Scientist: The target is the DNA polymerase beta domain protein region from Desulfurococcales: MSREKVDPLIEEIITDFKNKIEEKLRIKIDEIIVFGSRARGDYRVDSDIDLIIISREWRGTILDRMKHIYKLWNYELDATLIPLKPDELEEKIHSSITLRDARKYWIRIKF
The starting binder is this sequence: SFFRRMFKAFIELFLDLMEAFLKILEELAENSGDSAPYEELKELLEENLDDFFMAMKEFFKEMREEEEEEEQ

This is the structural model for those sequences.
Amino acid sequence: MSREKVDPLIEEIITDFKNKIEEKLRIKIDEIIVFGSRARGDYRVDSDIDLIIISREWRGTILDRMKHIYKLWNYELDATLIPLKPDELEEKIHSSITLRDARKYWIRIKF
Amino acid sequence: SFFRRMFKAFIELFLDLMEAFLKILEELAENSGDSAPYEELKELLEENLDDFFMAMKEFFKEMREEEEEEEQ
């Protein structure tokens, strides 16, 4: 019955971050995927957060997207922020070391 | 901690530097009429950004944990 869930405080940060992105970049976020220790459940309260931010409306390169969203990350924990379109995610799960490992335990939050 | 503050600063600096670097290469490619080296480098960067940032985050995490142990 119990399901691995993201810490409620982290869910609040994710929701706030999603809203900031949508407001500032004027795109719709389709999904945020949590991976790493917070998805596995082996985290401390001050552990880093690892997010894949999925939107069909991303514009520009991954570098361009990272540049924009890291400026919006103003929370008191370090983050890995990976802004991908859905088709880019599908390609990267076959090649990226990070994403191949991430998919083993990730938690998908759809909007 | 010092290393936690440094991680975000490093990421922002790296992204700004890479953007500037790619702009310079793009202008050189336009002037030379050959964009292939620019496109290859851009693609290589794009393919590896996630792995690079994950590795850097782990590096700063290790430094942060060593600092915290010394402060205990």
Every structure and effect we discuss is computed by a structural model, so treat it as likely but unverified. The first round makes one change, E46L, in the binder's helix 2. What happens?

Colleague: The change is expected to help, and plainly, so L46 is carried forward. In the start, binder E46 hydrogen-bonds to target T61 and to the backbone of I62 and L63, and also rests against T61 and I62. L46 keeps only the contact with T61. On paper that is a loss, so the contacts alone don't explain the gain. One plausible reason is that an uncharged, greasy side chain is more at ease than a glutamate beside nonpolar I62 and L63.

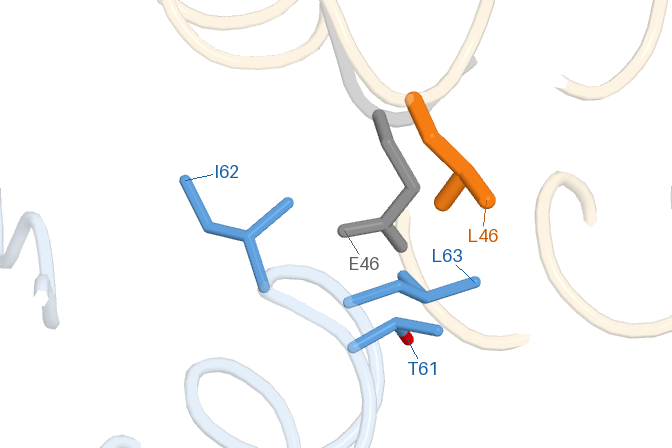
Close-up of the change E46L, with the old side chain in gray, the new one in orange and target residues T61, I62 and L63 in blue. In every panel, a dashed line is a polar contact in that particular model; the text counts only contacts that most of the models share.

Scientist: The next round makes three changes to that design: E19S and I24E in helix 1, and F53M in helix 2. How does the set do?

Colleague: It comes out ahead in the prediction, again by a plain margin, and all three changes join the best design so far. E19 has a salt bridge with target K67 but also sits near D64, which carries the same negative charge. S19 keeps a hydrogen bond to K67 without that charge. Position 24 has no lasting contact with the target before or after. F53 touches M66, Y70 and T80, while M53 keeps M66 and Y70. Elsewhere, binder D16 adds a salt bridge with K71 and L22 reaches L63. Relief of the repulsion near D64 may contribute, but the changes come together, so none can be given the credit.

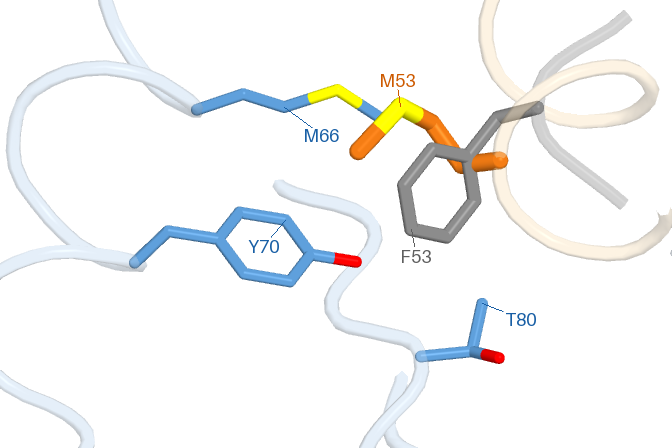
Close-up of the change F53M, with target residues M66, Y70 and T80.

Scientist: Now N31K, a single change at the far end of helix 1. Does the added positive charge matter?

Colleague: Not noticeably: the model ranks it level with the best design so far, which stays as it is. Neither N31 nor K31 makes a lasting contact with the target. The likely reason for the flat result is simply that this position lies away from the interface.

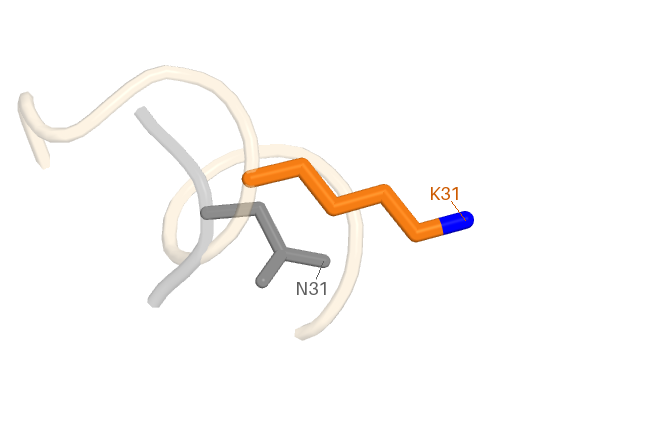
Close-up of the change N31K, with no target residue close enough to be drawn.

Scientist: Another round with three changes: S19E in helix 1, with L49W and D51N in helix 2. What does the model say?

Colleague: It is predicted to destabilize the complex, by a large margin, so none of the three is kept. E19 regains the salt bridge with K67 in place of the serine's hydrogen bond. At position 49, leucine lies against L63 and M66, while the larger tryptophan touches I62, M66 and I82. The starkest difference is at 51. D51 hydrogen-bonds to S96 and T98, including the backbone of T98, and N51 holds none of this. Losing that anchor probably hurts, though the round can't separate it from the other two changes.

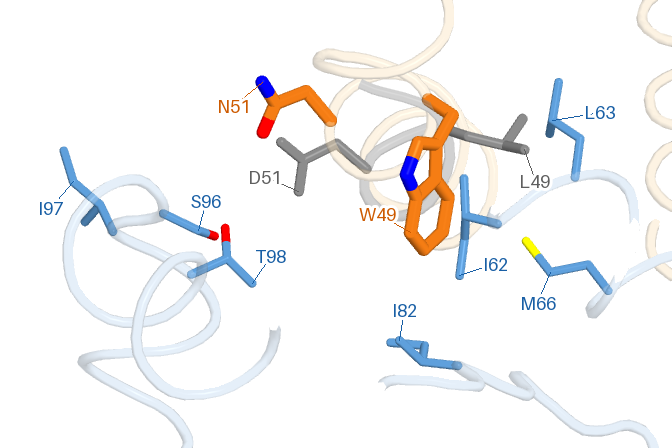
Close-up of the changes L49W and D51N, with target residues I62, L63, M66, I82, S96, I97 and T98.

Scientist: Next is D16E in helix 1, which keeps the charge and lengthens the side chain. Better or worse?

Colleague: Neither, by the model, and D16 stays. Aspartate and glutamate both form salt bridges with target K67 and K71. Since both carry the negative charge that suits two lysines, an even result makes sense.

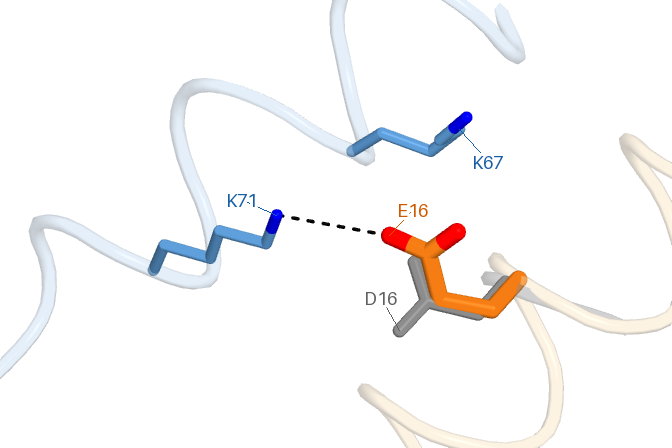
Close-up of the change D16E, with target residues K67 and K71.

Scientist: M53T returns to a position changed earlier, in helix 2. What does a smaller, more polar side chain do there?

Colleague: It makes little difference to predicted binding, so M53 remains. The methionine touches M66 and Y70, and the threonine keeps only M66. Binder R4 also trades its salt bridge with D78 for a contact with E76. The model seems to tolerate a small, uncharged side chain here, even with less contact.

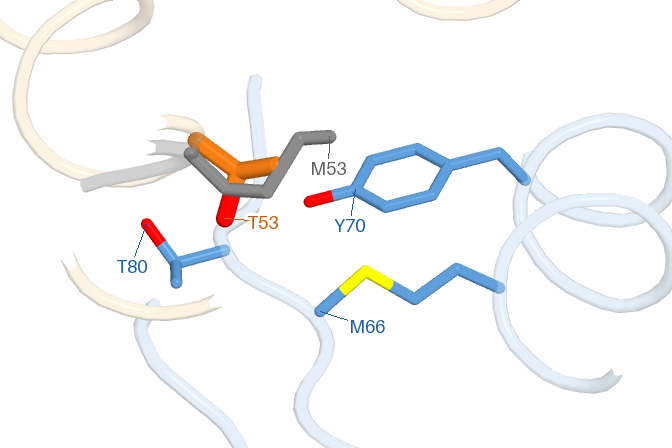
Close-up of the change M53T, with target residues M66, Y70 and T80.

Scientist: Then F7H, near the start of helix 1. Does swapping the phenyl ring for histidine change the ranking?

Colleague: The ranking holds steady, and the best design so far keeps F7. Both side chains rest against target D78. D16 loses its salt bridge with K71 in this model, yet the prediction barely responds. Perhaps either aromatic ring is enough for this contact.

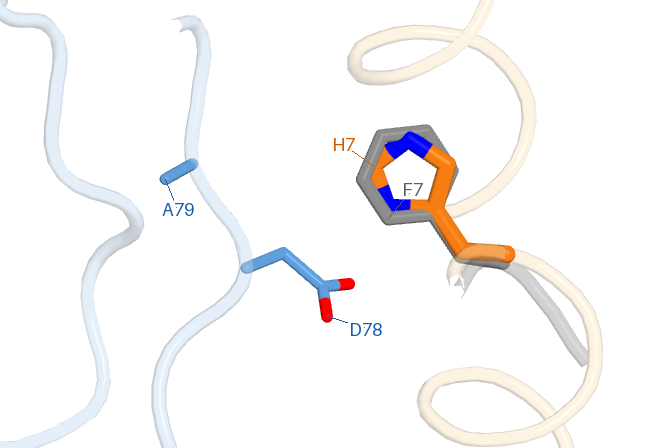
Close-up of the change F7H, with target residues D78 and A79.

Scientist: The next round combines E12N in helix 1 with D51E and K57T in helix 2. How does it fare?

Colleague: It is less likely to bind, by the model, and the best design so far is unchanged. E12 touches K71, while N12 has only faint contact with Y70 and K71. E51 still hydrogen-bonds to S96 and T98 but loses the bond to the backbone of T98. K57 has salt bridges with D48 and D50 and lies along D48, D78, A79 and T80. T57 keeps a contact with D48 and a hydrogen bond to T80. Giving up a positive charge beside acidic D48 and D50 is a likely cost, but the three changes can't be told apart.

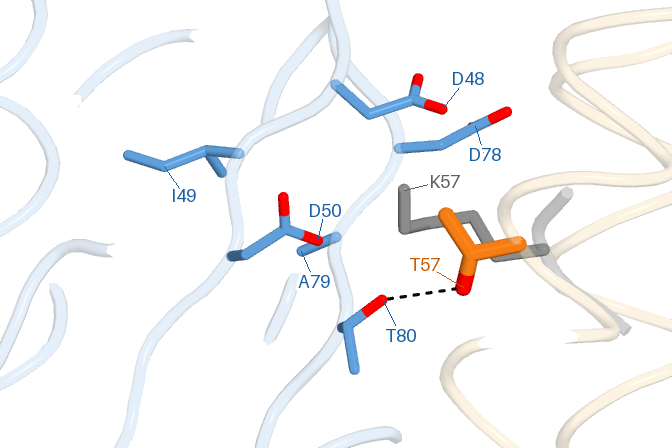
Close-up of the change K57T, with target residues D48, I49, D50, D78, A79 and T80.

Scientist: Now D50Y, on its own in helix 2. Does a large aromatic ring do better than the aspartate?

Colleague: It ranks far worse, so D50 stays. The aspartate has a salt bridge with target K92, a hydrogen bond to S96, and contacts with I82 and K92. Y50 actually touches more of the target: I62, I82, K92, S96 and L99. But it loses the salt bridge and the hydrogen bond, and neighbouring D51 loses its bond to the backbone of T98. As this change stands alone, the drop belongs to it, and the missing negative charge opposite K92 is the likeliest reason.

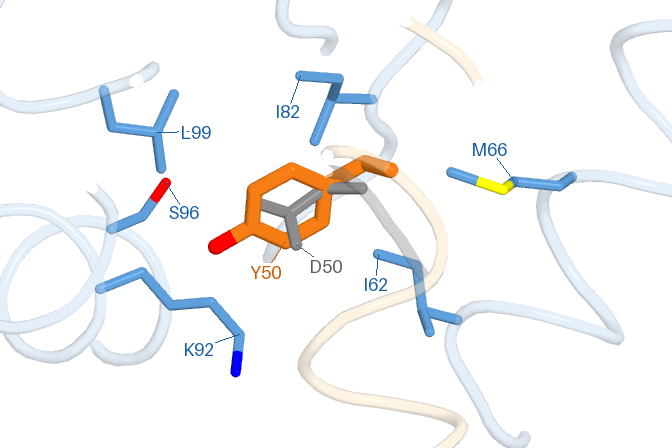
Close-up of the change D50Y, with target residues I62, M66, I82, K92, S96 and L99.

Scientist: A round of nonpolar swaps follows: F7L and I11F in helix 1, and L46V in helix 2. What comes of it?

Colleague: This set is expected to hurt, and it is dropped. The contacts hardly show why. L7 still touches D78, F11 still touches Y70, and V46 keeps T61 and even adds I62. One change outside the set is that binder E58 now sits close to D48, which has the same charge. That may count against it, but no single swap can be blamed.

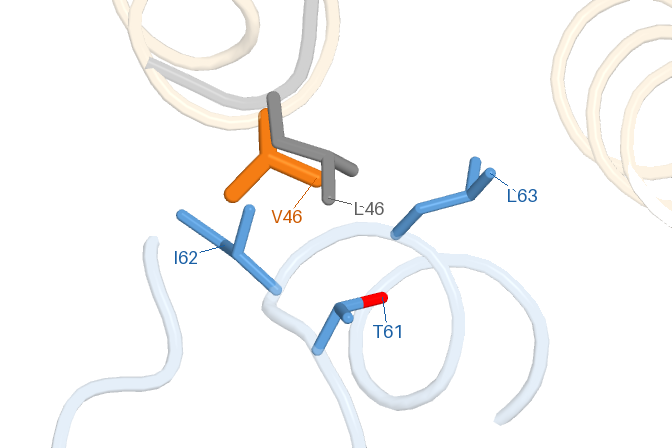
Close-up of the change L46V, with target residues T61, I62 and L63.

Scientist: What about K8W in helix 1, trading a charged side chain for a big aromatic one?

Colleague: By the model it is a draw, and K8 is retained. The lysine hydrogen-bonds to the backbone of Y70 and W73. The tryptophan lies against those same two residues and hydrogen-bonds to D78. Meanwhile R4 loses its bonds to D46 and D48, and D16 loses K71. The new aromatic contacts may offset those losses.

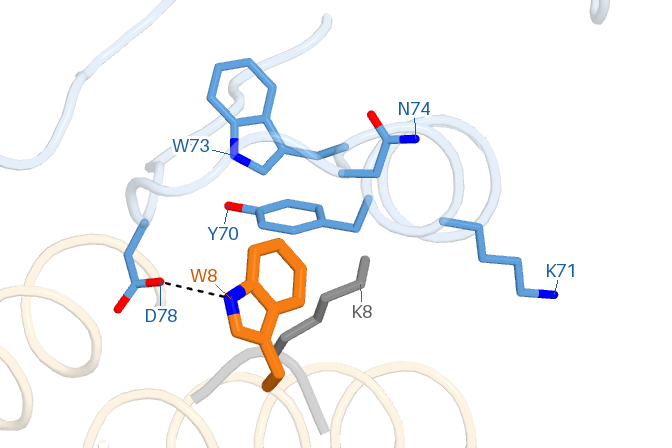
Close-up of the change K8W, with target residues Y70, K71, W73, N74 and D78.

Scientist: Back to position 7 for F7Y, which adds a hydroxyl to the ring. Does it pay?

Colleague: No clear effect is predicted, so F7 is still in place. Y7 keeps the contact with D78 and gains a hydrogen bond to the backbone of A79, while R4 loses its contact with D78. The extra bond doesn't translate into a better ranking, and the contacts don't say why.

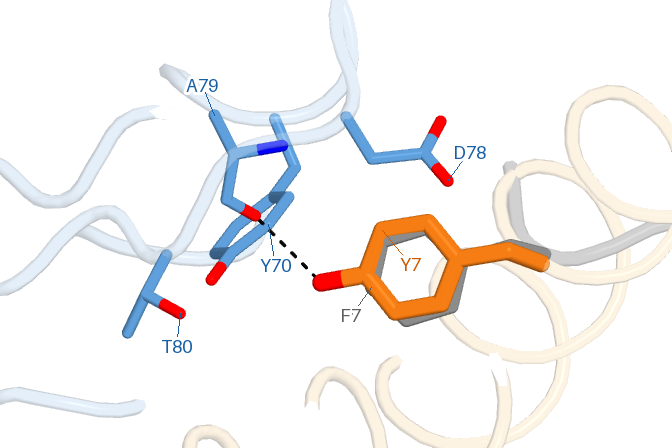
Close-up of the change F7Y, with target residues Y70, D78, A79 and T80.

Scientist: R4A, also in helix 1, removes a long charged side chain altogether. What is the predicted cost?

Colleague: Essentially none: it ranks on a par with the best design so far, which keeps R4. That is surprising from the contacts. R4 has salt bridges with D48 and D78 and a hydrogen bond to the backbone of D46, and A4 has just a trace of contact with D78. The inference is that these charge pairs, near the end of the helix, add little to the predicted binding.

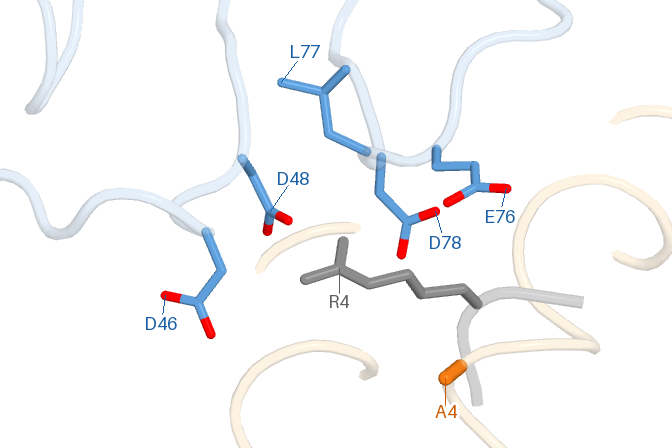
Close-up of the change R4A, with target residues D46, D48, E76, L77 and D78.

Scientist: Position 53 comes up again with M53R. Can it hold a positive charge?

Colleague: Not according to the prediction, which puts it far behind, and M53 stays. With R53 the model no longer settles on a reliable placement of the binder, so there are no new contacts to interpret. M53 sits against M66 and Y70. A long, charged arginine is probably a poor fit for that largely nonpolar spot, where threonine is tolerated.

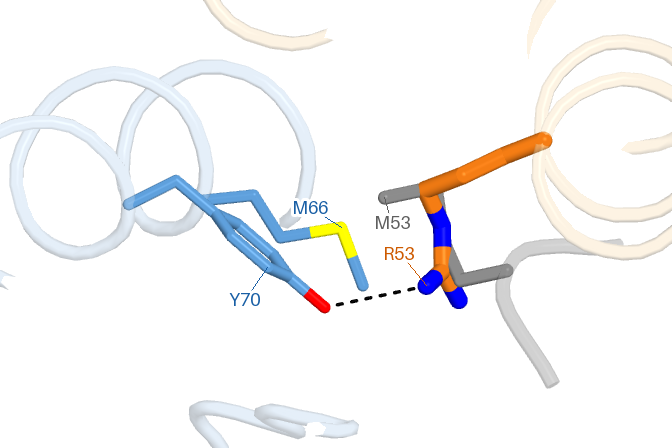
Close-up of the change M53R, with target residues M66 and Y70.

Scientist: Next, three changes at once: R4Y in helix 1, with L49V and D51F in helix 2. Where does that land?

Colleague: It ranks worse, and the best design so far stands. Y4 finds new partners, touching W73, Y75, E76 and L77 and hydrogen-bonding to the backbone of W73 and Y75. V49 contacts I62 and M66 but gives up L63. F51 makes no lasting contact, so the bonds to S96 and T98 disappear, and D50 loses its own bond to S96. Phenylalanine can't replace aspartate's hydrogen bonds, which may outweigh what Y4 gains, though the round doesn't isolate it.

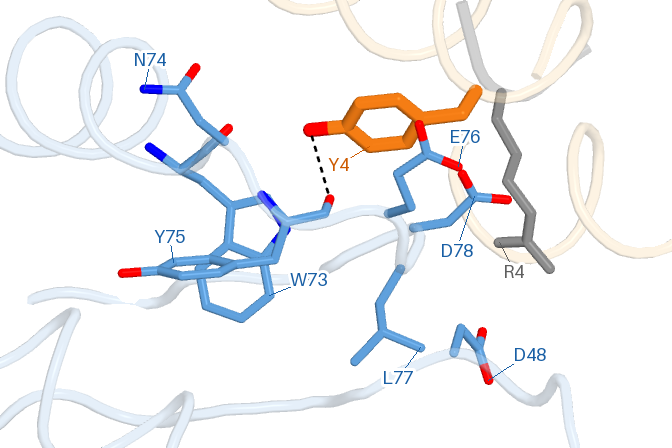
Close-up of the change R4Y, with target residues D48, W73, N74, Y75, E76, L77 and D78.

Scientist: And E12K, L15Y and S19T, all in helix 1?

Colleague: Together they are predicted to weaken binding, so all three are left out. E12 touches K71, and K12 loses that contact, plausibly because two positive charges repel. Y15 still covers L63, M66, K67 and Y70, just as L15 does. T19 drops the hydrogen bond to K67 and only grazes L63 and K67. Which change matters most remains open.

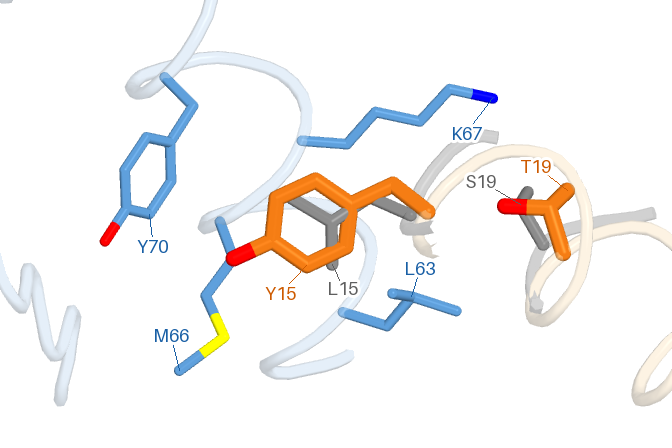
Close-up of the changes L15Y and S19T, with target residues L63, M66, K67 and Y70.

Scientist: K57H revisits helix 2. Can histidine stand in for the lysine?

Colleague: It appears so, with no real shift in the ranking, and K57 is kept. The salt bridges with D48 and D50 go, but H57 hydrogen-bonds to D48 and T80, including the backbone of T80, and still touches D48, D78 and A79. Those polar contacts may make up for the lost charge pairs.

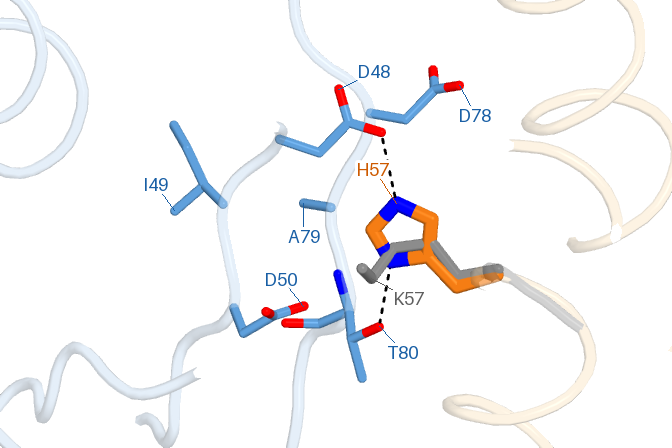
Close-up of the change K57H, with target residues D48, I49, D50, D78, A79 and T80.

Scientist: So which design is the overall best?

Colleague: The one from the second round, with E19S, I24E, E46L and F53M. It ranks far better than the start, and its modelled interface is confident. The sequence is: SFFRRMFKAFIELFLDLMSAFLKELEELAENSGDSAPYEELKELLLENLDDFMMAMKEFFKEMREEEEEEEQ

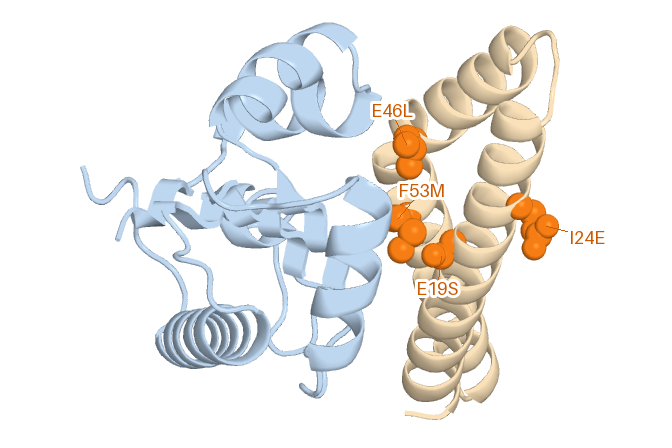
The whole final complex, with the target in pale blue, the binder in pale orange and the side chains that differ from the start as orange spheres.

Scientist: What does this target want from a binder, then?

Colleague: The predictions favor a nonpolar face on the two helices, set against the target's I62, L63, M66 and Y70. L15, L46, L49 and M53 supply it. At 46, leucine is predicted to beat glutamate. At 53, methionine and threonine rank alike, but arginine is one to avoid.

Beside that face, the predictions favor acids at 50 and 51. D50 pairs with K92, and tyrosine there is costly on its own. D51 bonds to S96 and T98. Asparagine, glutamate and phenylalanine at 51 all appear in rounds that rank worse, but always with other changes, so that lesson is less certain. An acid at 16, of either length, suits K67 and K71.

The edge near D48 and D78 is more forgiving. Position 57 accepts lysine or histidine, position 7 takes any of three aromatic rings, position 8 takes lysine or tryptophan, and R4 can shrink to alanine with little predicted change. So a long list of contacts is not proof of a residue's importance: Y50 gains contacts and ranks far worse, while A4 loses nearly all of them and holds level.